Mutating a minibinder against NusA

The target is the probable transcription termination protein NusA from Methanococcus voltae.

Target sequence: MRIKLNTEDIMRISLFEKMTGADVIDSVADEEKITFVIKEGDIGAAIGKGGENVRNATEKFGRKIDLIEYSDDVKQFIRNIFAPVELEDVWTKKFGDDLVVYLRIHPKLRRAIIGDKGKKIDSAVDLVSRLSGVKNIKVIAGLRKDNKKVAKKEEAPVKAEEVKPEVKPEAEAVKAPEATETQNAE

Starting binder: MSTEEIIKKIMKEIQELSEKYQRSKLFRKFFKKFRKMLRDPEKYSKKEWEKALKEAKELRKELEKEDKQ

Predicted starting complex, target first:
């Protein structure tokens, strides 16, 4: 895990700002892509008219460019990081000065959040830990609690794969014969 | 000391400070100033780069003072 900015990070940020006029807060890169965290409101400049700035940056850096809009609201920043994947719920718990983010995702979409060998989730943790004091992100596979229907569940599909986070096991799917809902939790 | 060497020293200060202080508003403000200077380094004299290095060292002192609490 990268703890501090390295020379390449700083140079990439500066060059991207020069190319686009957008204010860049942070950057994370791997062998496949470069991610830039863009100041709220500057995402249009980062993209450029017709995507020209992103295309130019892709050509200049030789890697795919991913843009994330920063938000001072940690929950919104998390949703921005994983867009366009829809998160069922996002919440936080604080342990001293450290925040732990919990997110709930439809089980079918879990791999999209985790990425190959956890690369996507690890990259997300790296970004939020440097910018928001978030210590970790815990992924709960399950449906949102407010989508819970006490009525009937049309078909018990596959057995829900439960993630048993040590902190919050209430993300279980309710397997009542008539329900398609999730449980209430806190 | 050449301008290039001064820039490298500022870079080193930022790298070291980023490990603990990247969330600090003071750090972010200075880092933004430095990135603007790196955008067009020819626009800045050696004296201006020397001033920026002094600011980076003062920033370290300020951040470490706050961390002591």

All structures and effects described here are computed, and none has been confirmed by experiment.

1. R23Y leaves predicted affinity about level. Arg23, in the loop between the binder's first two helices, lies against target residues Arg130, Leu131, Ser132 and Gly133. Tyrosine reaches only Arg130 and Leu131, and contacts shift around binder Gln15, Ser18 and Gln22. Neither the positive charge nor the longer reach appears essential, and the starting design remains the current lead.

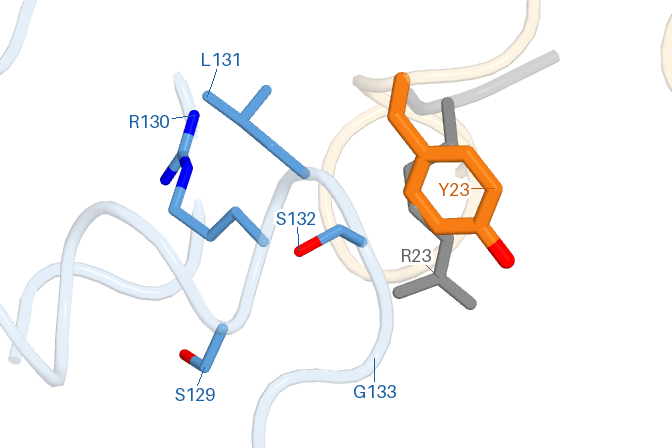
R23Y beside target Arg130, Leu131, Ser132 and Gly133, with the old side chain in gray, the new one in orange and target residues in blue. Dashes in these pictures mark polar contacts in a single prediction; the text goes by what most predictions agree on, which may be fewer bonds.

2. Predicted affinity falls with L38A. Leu38, on the binder's second helix, rests against Ser14 in a target helix. With alanine there, the binder cannot be placed reliably on the target. A methyl group probably fills too little of the space that leucine occupies, so Leu38 stays.

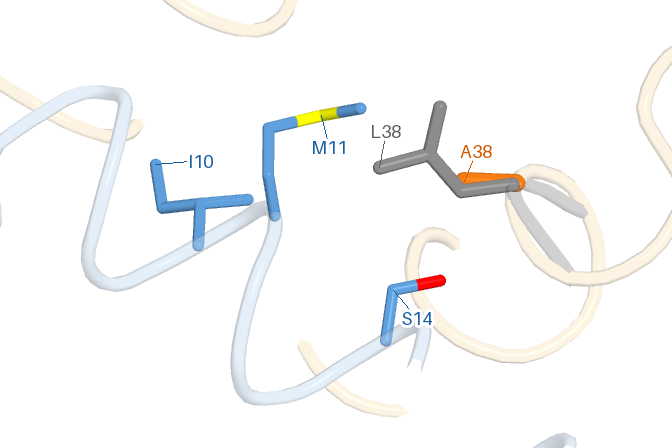
L38A laid onto the earlier design's pose, near target Ile10, Met11 and Ser14.

3. S18V is predicted to diminish binding. Ser18, on the binder's first helix, touches target Leu5 and forms a hydrogen bond to its backbone. Valine has no hydroxyl for that bond and adds branched bulk close to the target's main chain. Either could explain why the binding position becomes uncertain, and serine is retained.

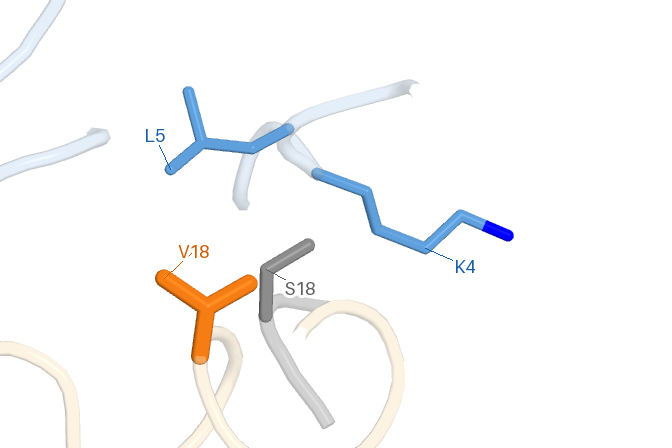
S18V next to target Lys4 and Leu5.

4. R39H is expected to enhance affinity. Arg39, at the end of the binder's second helix, contacts only target Lys18, partly through a backbone hydrogen bond. Histidine preserves this, settles against target Ser14 and Glu17, and hydrogen-bonds to Glu17 and the Ser14 backbone. The compact polar ring seems to fit this stretch of helix better, and it puts less positive charge beside the lysine. This candidate becomes the current lead.

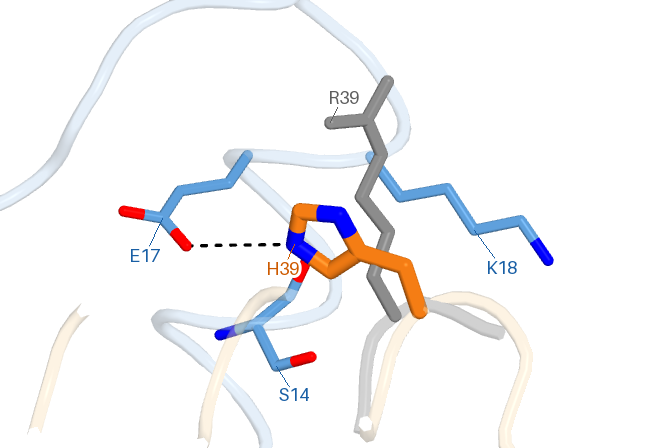
R39H with target Ser14, Glu17 and Lys18.

5. The L38Q candidate scores below the current lead. Where binder Leu38 sits firmly against target Ser14, glutamine only grazes Ser14 and Ile10. Together with the alanine result, this suggests that the position needs nonpolar bulk, even though its partner on the target is a serine. The mutation is dropped.

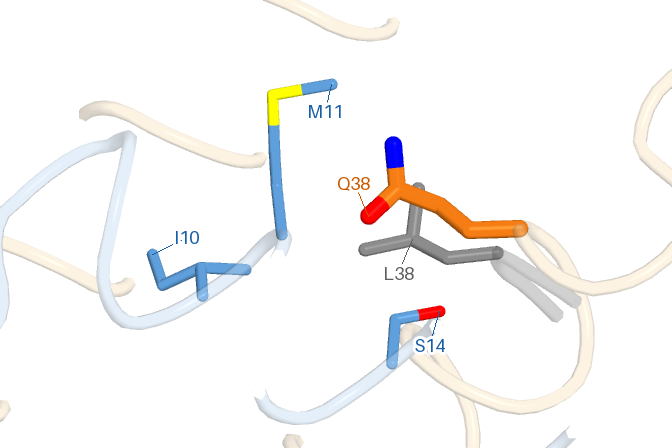
L38Q near target Ile10, Met11 and Ser14.

6. Computed binding goes down with Q15Y. Gln15, on the binder's first helix, touches target Asn6 and hydrogen-bonds to target Thr7. Tyrosine spreads across target Lys4, Leu5 and Asn6 but gives up that bond. Binder Glu19 gains a salt bridge to target Lys4, and binder Met11 reaches target Thr7 and Met11, yet the wider contact apparently fails to compensate. Gln15 stays.

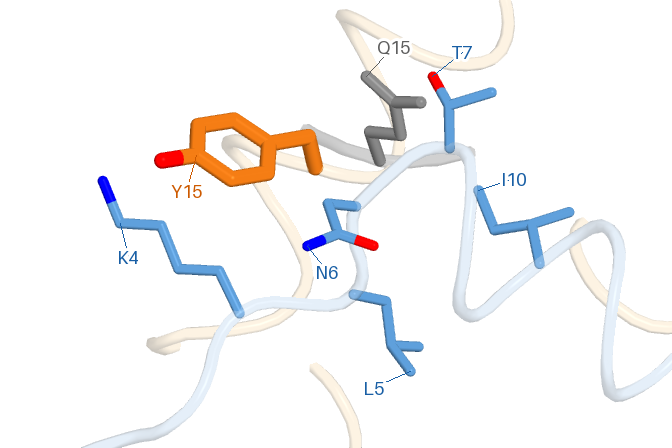
Q15Y alongside target Lys4, Leu5, Asn6 and Thr7.

7. Q15R is expected to reduce affinity. Arginine keeps the glutamine's contact with target Asn6 and its hydrogen bond to Thr7, and also touches Leu5, so the contacts do not explain the decline. One possibility is that positive charge is unwelcome here, near target Lys4 and the start of a target helix. The current lead is unchanged.

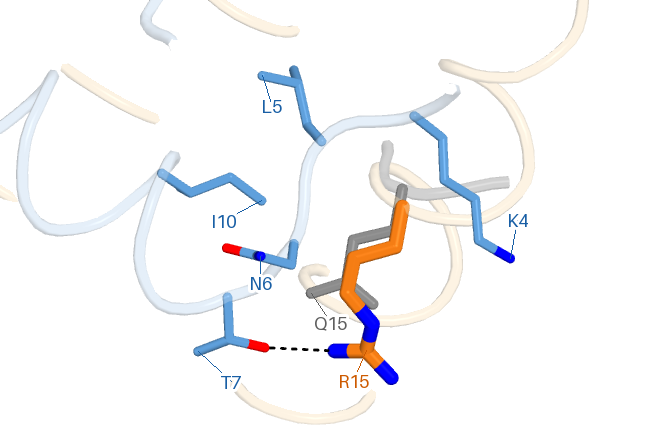
Q15R alongside target Leu5, Asn6 and Thr7.

8. With R28E, predicted affinity falls. In the current lead, Arg28 on the binder's second helix hydrogen-bonds to target Tyr70 and the backbone of Leu131. Glutamate, shorter and oppositely charged, finds no lasting partner. Binder Gln22 also loses its hydrogen bond to target Asp26, and binder Phe31 slips off target Ile13, suggesting that the disturbance spreads. Arginine is kept.

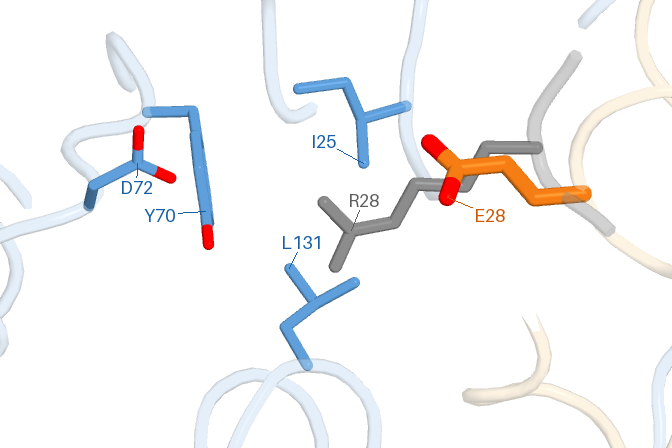
R28E among target Ile25, Tyr70, Asp72 and Leu131.

9. R28L also scores below the current lead and is set aside. Leucine cannot form Arg28's hydrogen bonds to target Tyr70 and Leu131 and makes no consistent contact of its own, while binder Gln22 loses touch with target Leu5. Since a neutral residue also does poorly, charge reversal is unlikely to be the whole explanation for R28E. Both replacements may simply be too short.

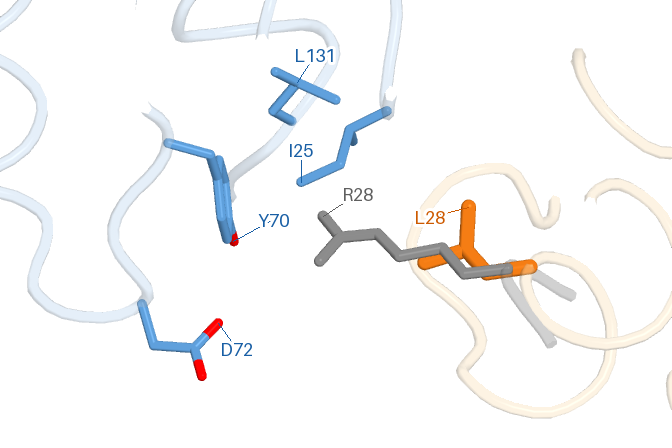
R28L among target Ile25, Tyr70, Asp72 and Leu131.

10. F34N is predicted to diminish binding sharply. Phe34, on the binder's second helix, only brushes target Ile10, yet the asparagine candidate has no dependable binding position. So light a contact does not account for the loss. The aromatic ring may instead support the binder's own core and hold the interface helices in place. Phe34 is retained.

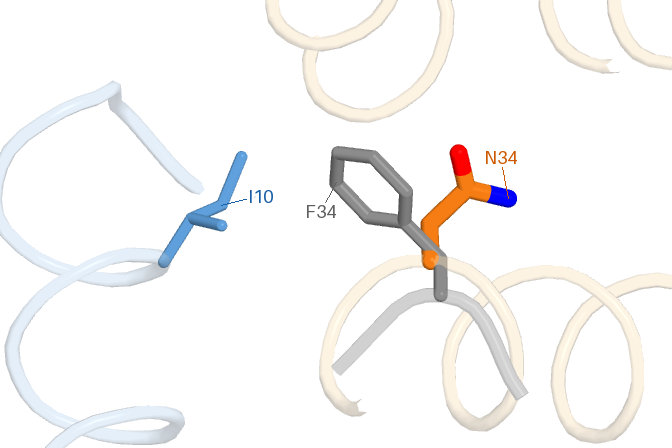
F34N near target Ile10.

11. Computed binding goes down with L38I. Isoleucine meets target Ser14 just as leucine does, but neighboring binder His39 loses its close fit against target Lys18. New contacts from binder Glu19 to target Ile3 and from Gln22 to target Arg130 do not offset the change. Beyond nonpolar bulk, shape seems to matter, and branching next to the backbone may suit this helical position poorly. Leu38 stays.

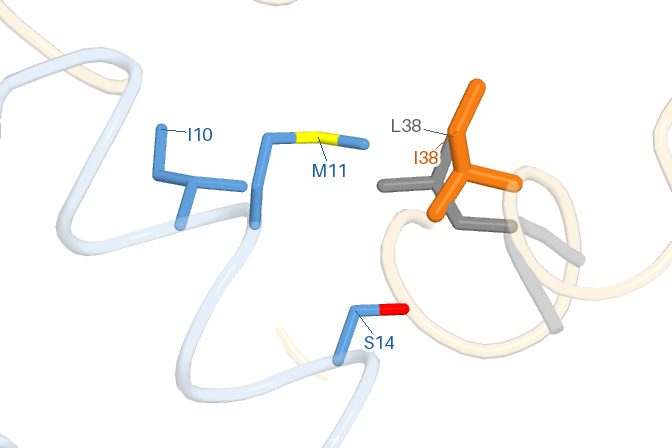
L38I near target Ile10, Met11 and Ser14.

12. Predicted affinity rises with Q15E. Glutamate keeps the glutamine's contact with target Asn6 and hydrogen bond to Thr7, then adds contact with Leu5 and a bond to the Thr7 backbone. Binder Met11 also reaches Thr7. That threonine lies at the start of a helix, where exposed backbone NH groups tend to welcome a negative charge. This would explain why glutamate does better than glutamine while tyrosine and arginine do worse. Q15E joins R39H in the current lead.

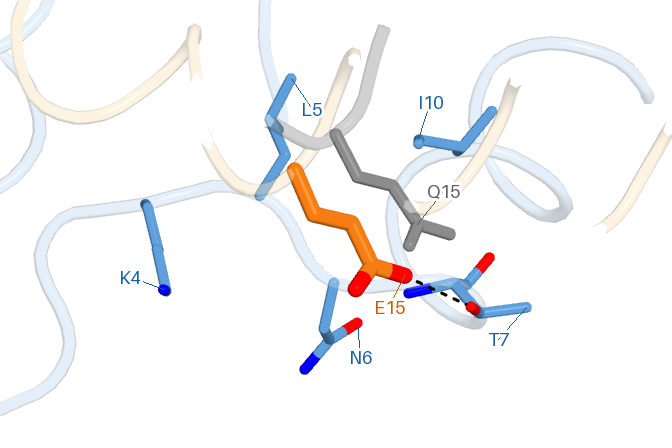
Q15E alongside target Leu5, Asn6 and Thr7.

13. R35I is predicted to boost binding. Arg35, on the binder's second helix, touches target Ile13, forms a salt bridge with Glu17, and has backbone hydrogen bonds involving Ser14 and Val24. Isoleucine trades this polar network for a close fit against Ile13 and Ser14. Nearby, binder Lys36 replaces Lys32 as the partner of target Asp23, and binder Arg28 releases the Leu131 backbone. A compact nonpolar group probably covers Ile13 at less cost than a flexible charged one that must shed water. The mutation is carried forward.

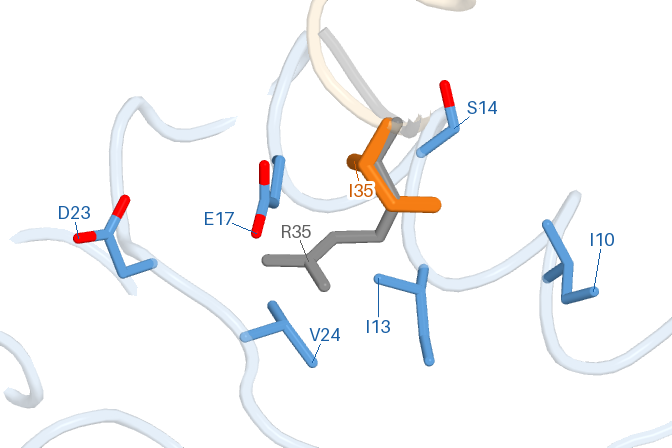
R35I facing target Ile13, Ser14, Glu17, Asp23 and Val24.

14. The F31D candidate scores far below the current lead. Phe31, on the binder's second helix, covers target Leu5 and Ile13, and with aspartate no convincing arrangement of the complex emerges. The mutation removes a large hydrophobic ring and sets a charge against nonpolar side chains, both of which are likely to be costly. Phenylalanine stays.

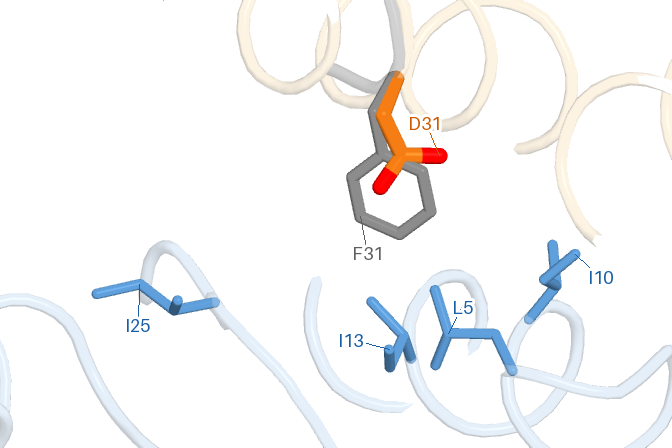
F31D laid onto the earlier design's pose, near target Leu5, Ile10, Ile13 and Ile25.

15. Computed binding goes up with Q22M. Gln22, in the binder's loop, touches target Leu5 and hydrogen-bonds to Asp26. Methionine gives up the bond but lies against Leu5, Asp26 and Arg130, while the salt bridge from binder Lys36 to target Asp23 disappears. The flexible nonpolar chain may fill the space between the leucine and the carbon portions of the charged residues better than an amide does. Q22M enters the current lead.

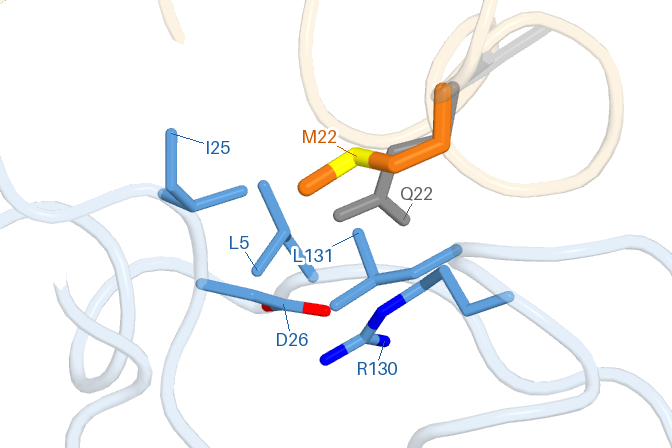
Q22M among target Leu5, Asp26 and Arg130.

16. I35R, which restores the original residue, is expected to reduce affinity. In place of isoleucine's fit against target Ile13 and Ser14, arginine touches Ile13, forms salt bridges with Glu17 and Asp23, and recovers its backbone hydrogen bonds. Binder Arg28 moves from target Ile25 back to the Leu131 backbone. As with the forward mutation, the richer polar network is less favorable, perhaps because these charges are already well satisfied by water. Ile35 is kept.

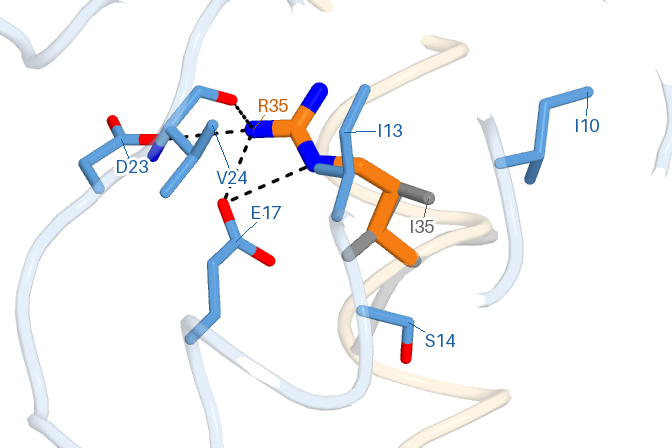
I35R facing target Ile13, Ser14, Glu17, Asp23 and Val24.

17. R28M makes little difference to computed binding. Binder Arg28 now rests against target Ile25 and hydrogen-bonds to its backbone, whereas methionine only skims that residue. The bond therefore seems dispensable in this setting. Methionine's length may help where glutamate and leucine fell short, but those were tried when Arg28 had different partners, so the comparison is uncertain. The current lead keeps arginine.

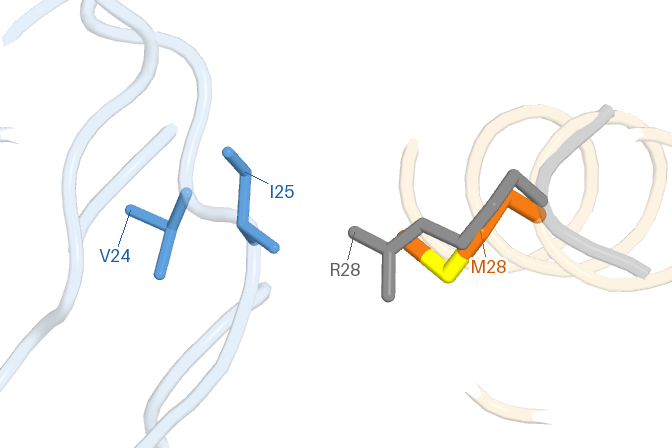
R28M beside target Val24 and Ile25.

18. Predicted affinity falls steeply with H39D. Binder His39 fits against target Ser14, Glu17 and Lys18 and hydrogen-bonds to Glu17, while aspartate makes only a salt bridge with Lys18. Binder Leu38 also loses target Ser14, and binder Asp40 loses its own salt bridge to Lys18. The new charge may compete with Asp40 and repel Glu17, and it lacks the ring's broad surface. The mutation is not adopted.

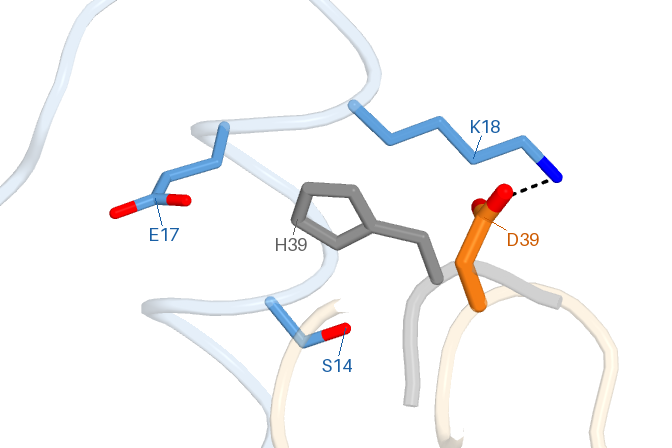
H39D with target Ser14, Glu17 and Lys18.

The best design overall combines Q15E, Q22M, R35I and R39H. It scores far above the starting binder, and its interface is predicted with confidence.

Final binder: MSTEEIIKKIMKEIEELSEKYMRSKLFRKFFKKFIKMLHDPEKYSKKEWEKALKEAKELRKELEKEDKQ

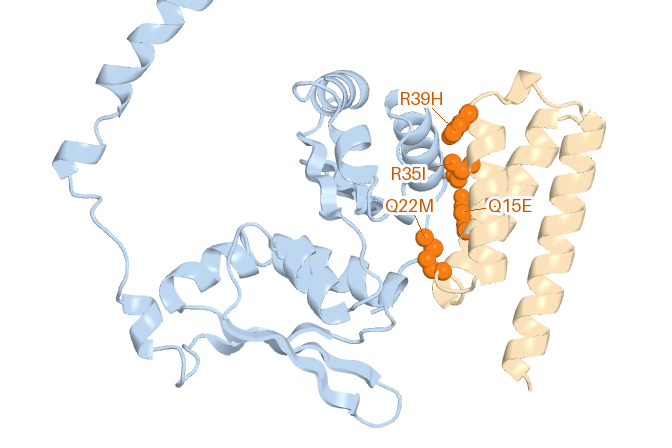
The final complex, with the target in pale blue, the binder in pale orange and the side chains that differ from the start as orange spheres.

Against this target, the predictions favor a nonpolar center flanked by well-placed polar groups. The center is binder Phe31 against target Leu5, Met22 across Leu5, Asp26 and Arg130, Ile35 against Ile13 and Ser14, and Leu38 against Ser14. Phe34 also seems to need its large hydrophobic side chain, despite little direct contact. Binder Met11 and Ile14 cover target Ile10, though neither was varied.

Among the polar positions, the predictions favor glutamate at binder position 15 for the start of the target helix at Thr7, a small hydroxyl at 18 for the Leu5 backbone, and histidine at 39 for Ser14, Glu17 and Lys18. Position 23 tolerates tyrosine, and position 28 accepts a long side chain, either arginine or, in the improved design, methionine.

The changes to avoid are aspartate at 31 or 39, asparagine at 34, tyrosine or arginine at 15, valine at 18, glutamate or leucine at 28, and alanine, glutamine or isoleucine at 38. Nor do the predictions favor adding salt bridges at the expense of close fit, as arginine at 35 and aspartate at 39 both illustrate.